User: The target is a SiaC family regulatory phosphoprotein domain-containing protein from Cytophagales.

Target sequence: MENFVIANQRNLTFPQVYLDVDSGKCQIAGNSYMENAPDFYRPILDWITQYIDQYQGELFWDFNLDYYNSCSKKMLIMIVKKLCNYKSSGGNAAIQWYYYPEDQTMLEDVEDLKMFTKISIKTIAHKTGRLALRMPPPNLPNINC

Starting minibinder sequence: SLSPEERARRDIAAFGEIFPGLAKNVEYSYEEGASPEETRQLIRQLLRHLSWTNPKAAELLKRI

All structures and outcomes here come from computational prediction, with no assay behind them.

After the L22Y substitution in the binder, does predicted binding go down?

Reply: Yes, it is predicted to go down sharply. Binder Leu22, in helix 2, rests against the target's Phe14, Asp39 and Phe40. With tyrosine, the binder cannot be placed reliably. The larger ring and its hydroxyl may fit this partly aromatic patch poorly. Leu22 stays.

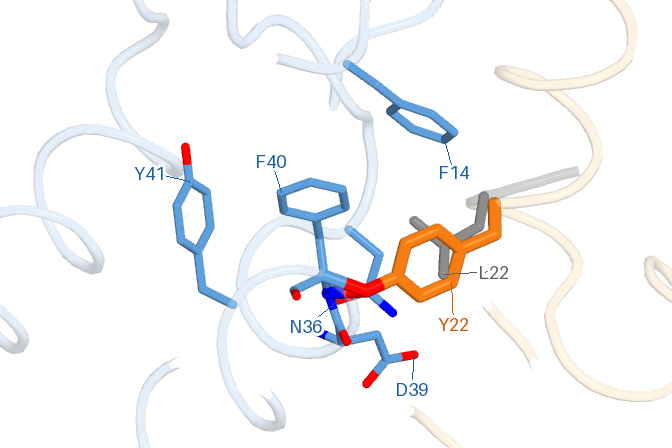
L22Y near target Phe14, Asp39 and Phe40, with the old side chain gray, the new one orange and target residues blue. In every panel, a dashed line is a polar contact in that particular model; the text goes by what most predictions agree on, which may be fewer bonds.

User: Does the Q45D variant show enhanced predicted affinity over the baseline?

Reply: No, predicted affinity is diminished. Binder Gln45, in helix 3, lies against target Ile6 and hydrogen-bonds to the backbone of target Ala7. Aspartate only grazes this strand, probably because it is too short. Binder Glu38 gains a contact with target Arg10, but binder Asn25 and Leu46 each lose an interaction. Gln45 stays.

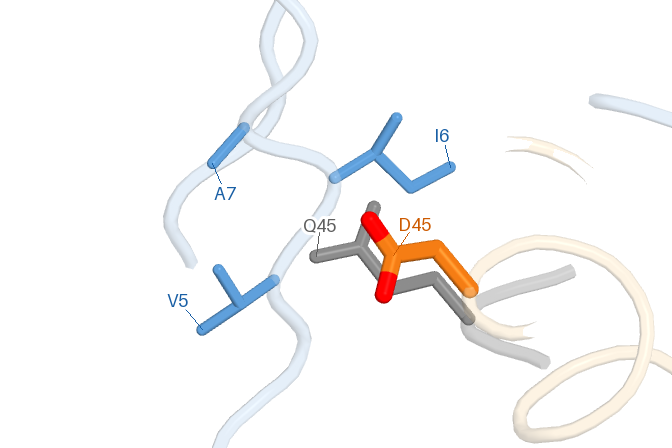
Q45D beside target Val5, Ile6 and Ala7.

User: Identify the impact of L22S/Q45L on modelled binding strength.

Reply: Modelled binding strength decreases greatly, and the pair is dropped. No dependable complex emerges. Serine removes most of the hydrocarbon facing target Phe14 and Phe40, while leucine cannot make glutamine's hydrogen bond to target Ala7. Either loss could matter, and this variant cannot separate them.

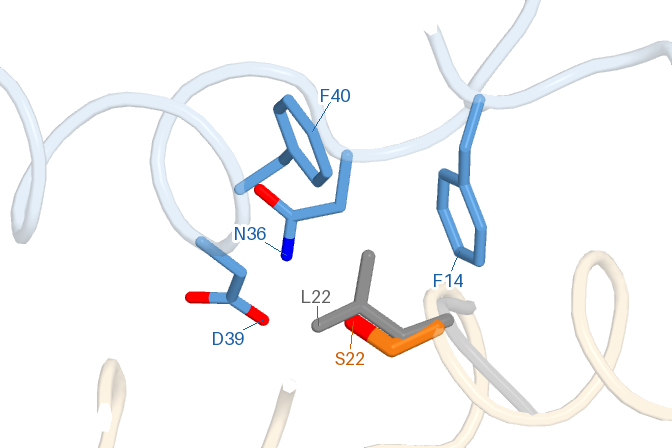
L22S overlaid on the earlier pose, near target Phe14, Asp39 and Phe40.

User: After V26H, does predicted binding go down?

Reply: Yes, it is predicted to go down. Binder Val26 touches target Phe14, whereas the histidine variant has no trustworthy placement. A compact, nonpolar side chain plausibly suits that phenyl ring better than a larger, polar one. Val26 stays.

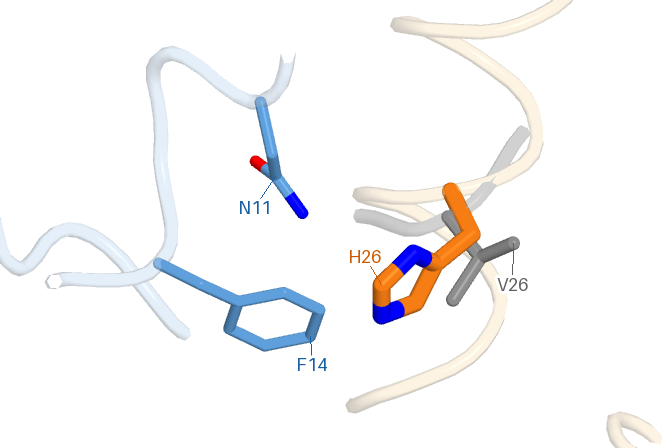
V26H overlaid on the earlier pose, near target Asn11 and Phe14.

User: Does E32R show enhanced predicted affinity over the baseline?

Reply: Yes, predicted affinity is enhanced. Binder Glu32 has no consistent partner, but arginine reaches target Leu12, perhaps using the hydrocarbon part of its long side chain. Hydrogen bonds also appear along the helix: from binder Asn25's backbone to target Thr13, from its side chain to target Glu35's backbone, and from binder Ser29 to target Leu12's backbone. E32R joins the baseline.

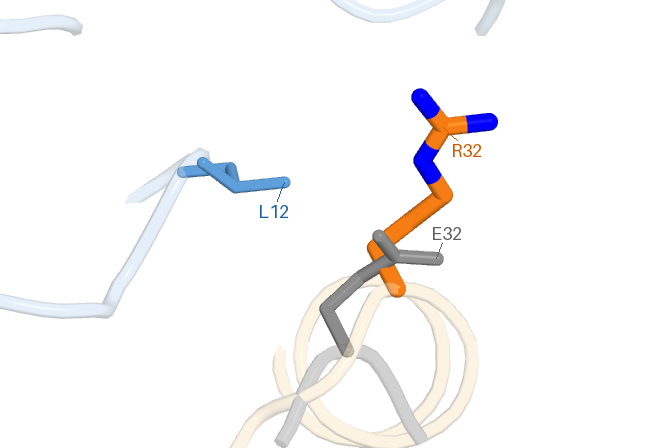
E32R beside target Leu12.

User: Identify the impact of N25V on computed binding strength.

Reply: Computed binding strength decreases greatly. Binder Asn25 sits among target Thr13, Phe14 and Met34 and hydrogen-bonds to the target backbone at Tyr33 and Glu35. Valine leaves the binding mode unresolved. Its side chain cannot make those bonds, but the trouble may instead be its branching close to the backbone, which could crowd a tight spot. The variant is discarded.

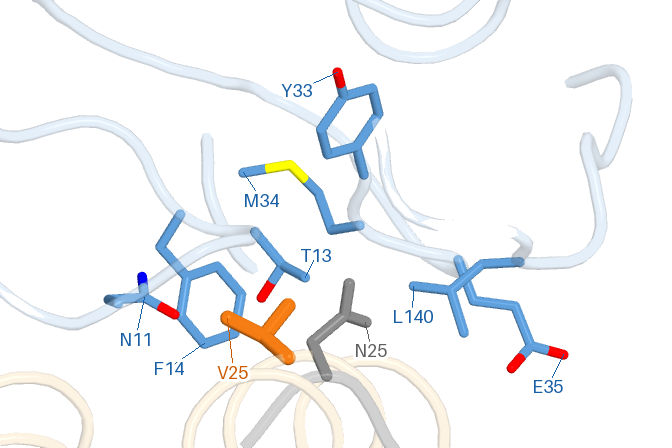
N25V overlaid on the earlier pose, near target Thr13, Phe14, Tyr33, Met34 and Glu35.

User: After Q45N, does predicted binding go down?

Reply: Yes, it is predicted to weaken. Asparagine keeps the amide of binder Gln45 but is one carbon shorter. It only brushes target Val5 and Ile6, and the bond to target Ala7 disappears. Binder Asn25 also loses its bond to target Glu35, and binder Tyr28 its contact with target Leu12. Together with Q45D, this suggests that reach matters, so Gln45 stays.

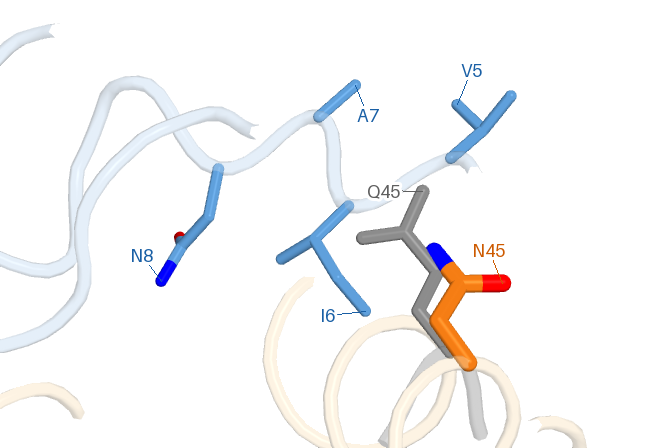
Q45N beside target Val5, Ile6, Ala7 and Asn8.

User: Does R32I show enhanced expected affinity over the baseline?

Reply: No, expected affinity is greatly diminished. Binder Arg32 leans on target Leu12, and with isoleucine no reliable arrangement is found. Hydrophobicity alone seems insufficient even beside a leucine, so arginine's length, flexibility or charge may count. Arg32 stays.

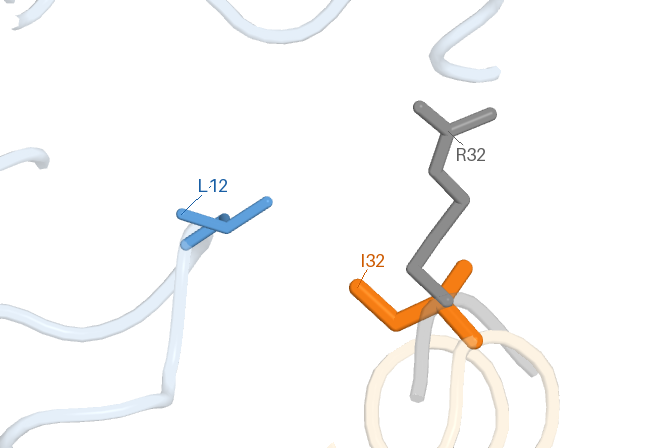
R32I beside target Leu12.

User: Identify the impact of K24N/Y28M on predicted binding strength.

Reply: Predicted binding strength decreases. Binder Lys24 forms a salt bridge with target Glu35, which asparagine replaces with a hydrogen bond. Binder Tyr28 spans target Leu12, Thr13, Pro138 and Leu140, of which methionine keeps Thr13 and Leu140. Binder Ser29 also loses its bond to the target backbone. Lost charge pairing and reduced coverage could each contribute, and neither substitution is kept.

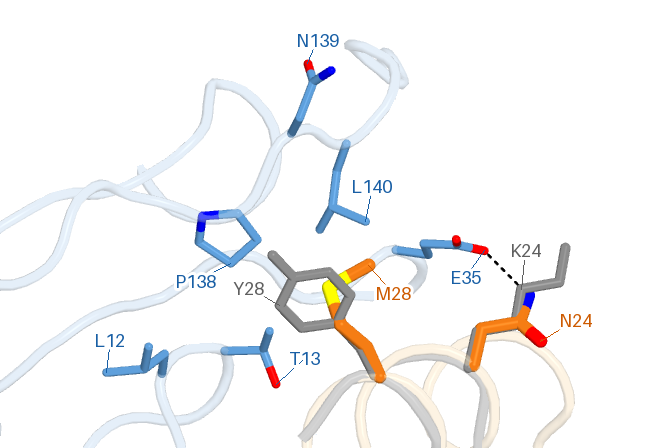
K24N/Y28M with target Leu12, Thr13, Glu35, Pro138 and Leu140.

User: After L22F/E38D, does modelled binding go down?

Reply: Yes, modelled binding goes down, and the binder shifts. Its residue 22 leaves target Phe14, Asp39 and Phe40 for target Asp66, Tyr100 and Glu102. Binder Glu38 has a salt bridge with target Arg10, which the shorter aspartate hardly reaches. Added bulk at one position or lost reach at the other might cause the shift. Both are dropped.

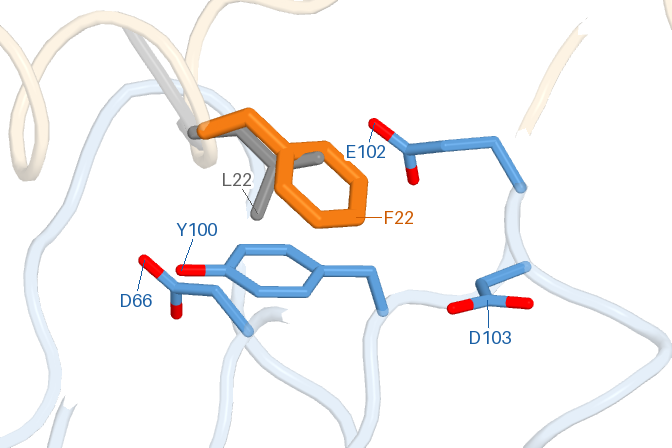
L22F near target Asp66, Tyr100 and Glu102, with the old binder overlaid on the new pose.

User: Does S29E show enhanced predicted affinity over the baseline?

Reply: Yes, predicted affinity is greatly enhanced. Binder Ser29 hydrogen-bonds to target Asn11 and the backbone of target Leu12. Glutamate bonds to the target's Asn8 and Thr13 and to its backbone at Leu12, Thr13 and Phe14, while nestling against that loop. A carboxylate can accept hydrogen bonds from several backbone NH groups at once, which probably explains the gain. Binder Ala34 also meets target Arg10, though binder Asn25 and Leu42 each give up an interaction. S29E joins E32R in the baseline.

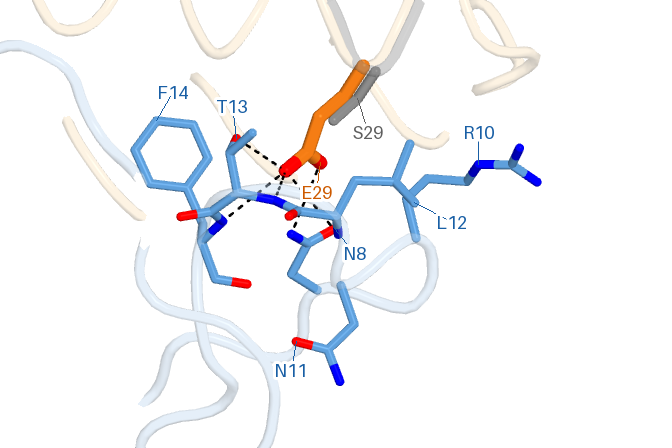
S29E with target Asn8, Asn11, Leu12, Thr13 and Phe14.

User: Identify the impact of E38T on computed binding strength.

Reply: Computed binding strength decreases greatly. In this baseline, binder Glu38 rests against target Arg10. Threonine meets target Leu12 instead as the binder shifts, and binder Lys24 and Arg32 lose their packing against target Glu35 and Leu12, respectively. A long acidic side chain near the target's arginine may help set the orientation. Glu38 stays.

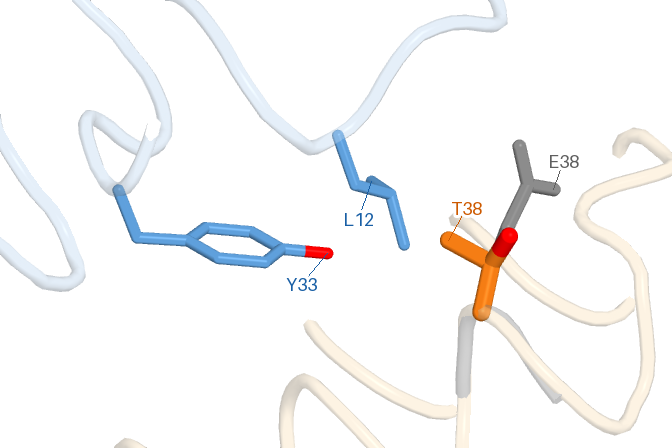
E38T near target Leu12 and Tyr33, with the old binder overlaid on the new pose.

User: After E38K, does predicted binding go down?

Reply: Yes, it is predicted to fall steeply. The binder docks differently, and its residue 38 trades target Arg10 for glancing contact with target Thr13 and Tyr33. Repulsion between lysine and that arginine is a reasonable inference, since length alone does not preserve the contact. The baseline is unchanged.

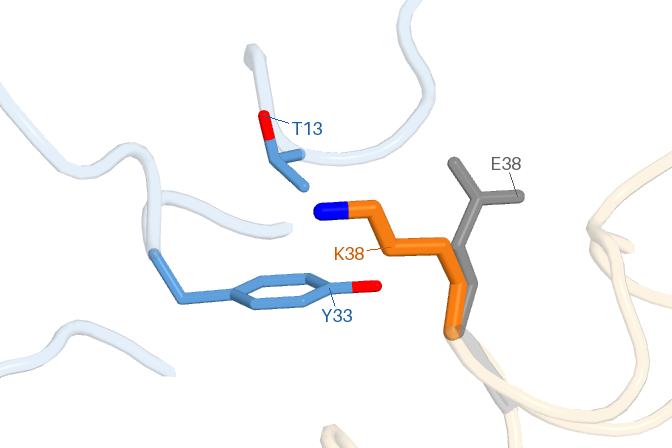
E38K near target Thr13 and Tyr33, with the old binder overlaid on the new pose.

User: Does N25G/W52Y show enhanced modelled affinity over the baseline?

Reply: Yes, modelled affinity is enhanced. Glycine gives up binder Asn25's bonds to the target backbone and only skims target Thr13 and Phe14. Binder Trp52 lies against target Asp46 and Gln50, whereas tyrosine finds no lasting partner. These losses do not explain the improvement. Binder Leu22 does gain contact with target Met34, perhaps because glycine makes room, but neither substitution can be credited alone. Both join the baseline.

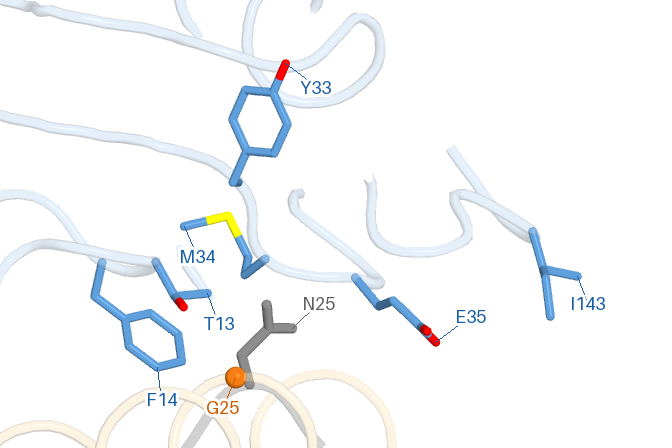
N25G near target Thr13, Phe14, Tyr33, Met34 and Glu35.

User: Identify the impact of L22G on expected binding strength.

Reply: Expected binding strength decreases greatly. Binder Leu22 now contacts target Phe14, Met34, Asp39 and Phe40, and glycine yields no credible docking. Removing the side chain probably leaves that patch uncovered and may also loosen the binder's helix. Leu22 stays.

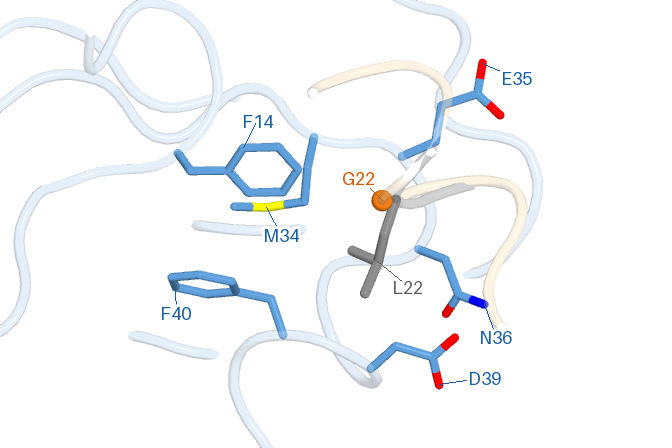
L22G overlaid on the earlier pose, near target Phe14, Met34, Asp39 and Phe40.

User: After L22K, does predicted binding go down?

Reply: Yes, it is predicted to drop sharply. The binder adopts another pose, away from leucine's usual partners. Its Lys22 forms a salt bridge with target Asp103, touches target Tyr100 and hydrogen-bonds with target Asp66 and Glu102. A charge is probably unwelcome beside the target's phenylalanines, and the new polar contacts apparently do not compensate. The variant is discarded.

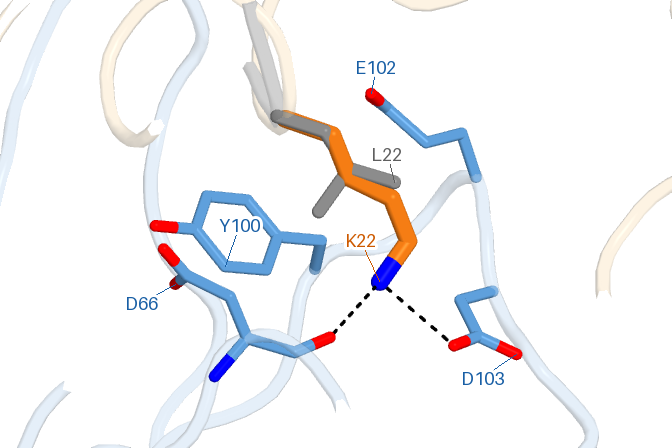
L22K near target Asp66, Tyr100, Glu102 and Asp103, with the old binder overlaid on the new pose.

User: Does F19L/A34G show enhanced computed affinity over the baseline?

Reply: No, computed affinity is diminished. Both positions lie in binder loops. Leucine makes fuller contact with target Asp39 than binder Phe19 does, but glycine loses most of binder Ala34's contact with target Arg10. That arginine also loses its hydrogen bond with binder Gly33 and its salt bridge with binder Glu38, engaging binder Glu29 and Arg32 instead. This rearrangement may be the cost, though the two effects are not isolated. Neither substitution is kept.

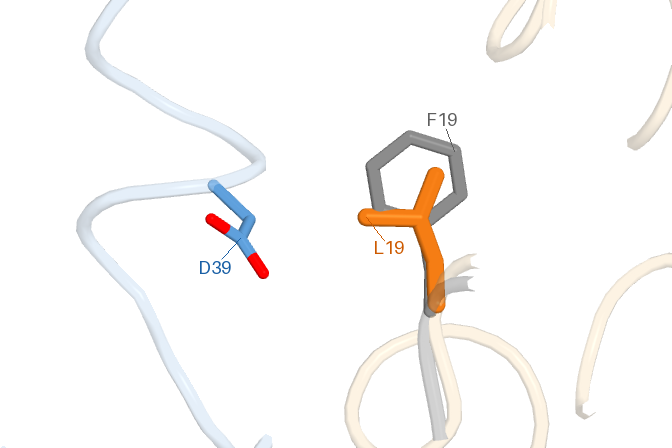
F19L beside target Asp39.

User: Identify the impact of L22K/E29D on predicted binding strength.

Reply: Predicted binding strength decreases greatly, and the binder's position becomes uncertain. Lysine again replaces the leucine facing target Phe14 and Phe40, while aspartate shortens the side chain that grips the target backbone from Leu12 to Phe14. L22K is very damaging alone, so this says little about E29D. Both are dropped.

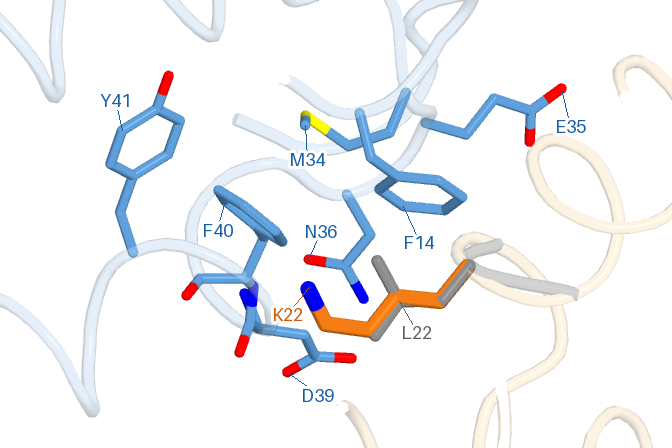
L22K overlaid on the earlier pose, near target Phe14, Met34, Asp39 and Phe40.

User: Which design is best overall, and what does this target want from a binder?

Reply: The best carries N25G/S29E/E32R/W52Y. It is predicted to bind far better than the start, with a confidently modelled interface.

Final sequence: SLSPEERARRDIAAFGEIFPGLAKGVEYEYERGASPEETRQLIRQLLRHLSYTNPKAAELLKRI

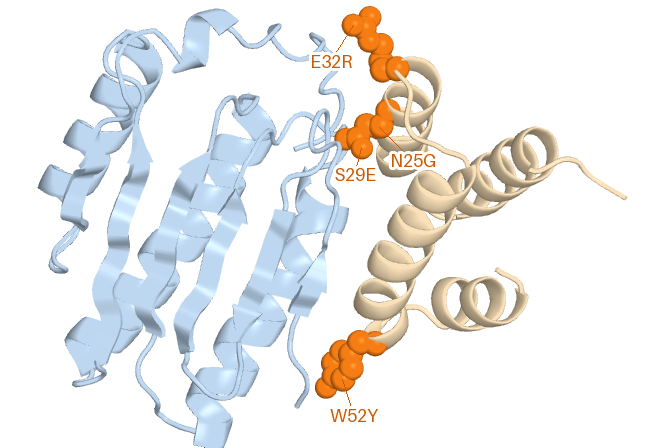
The final complex, with the target pale blue, the binder pale orange and side chains that differ from the start as orange spheres.

The predictions favor a nonpolar center over target Phe14 and Phe40, supplied by binder Leu22, Val26, Leu42 and Leu46. Every variant replacing Leu22 fares worse, whether the replacement is aromatic, small or charged, although some carry a second substitution.

Beside that center, they favor glutamate at binder position 29 to hydrogen-bond with the target backbone from Leu12 to Phe14, the largest gain seen. Long polar side chains suit the surrounding positions: binder Arg32 against target Leu12, binder Glu38 at target Arg10, and binder Gln45 reaching target Ala7.

Paired substitutions give less direct support for binder Lys24 opposite target Glu35, binder Tyr28 over target Leu12 and Pro138, binder Ala34 against target Arg10, and the binder's Gly25 together with Tyr52. Binder Arg48 pairs with target Glu2, and binder His49 lies along target Phe4 to Ile6, but neither is tested.

The predictions argue against shortening the binder's Gln45, putting threonine or lysine at 38, or introducing valine at 25, histidine at 26 or isoleucine at 32. They favor moderately sized nonpolar side chains on the target's aromatic patch, surrounded by polar ones long enough to reach its backbone and charges.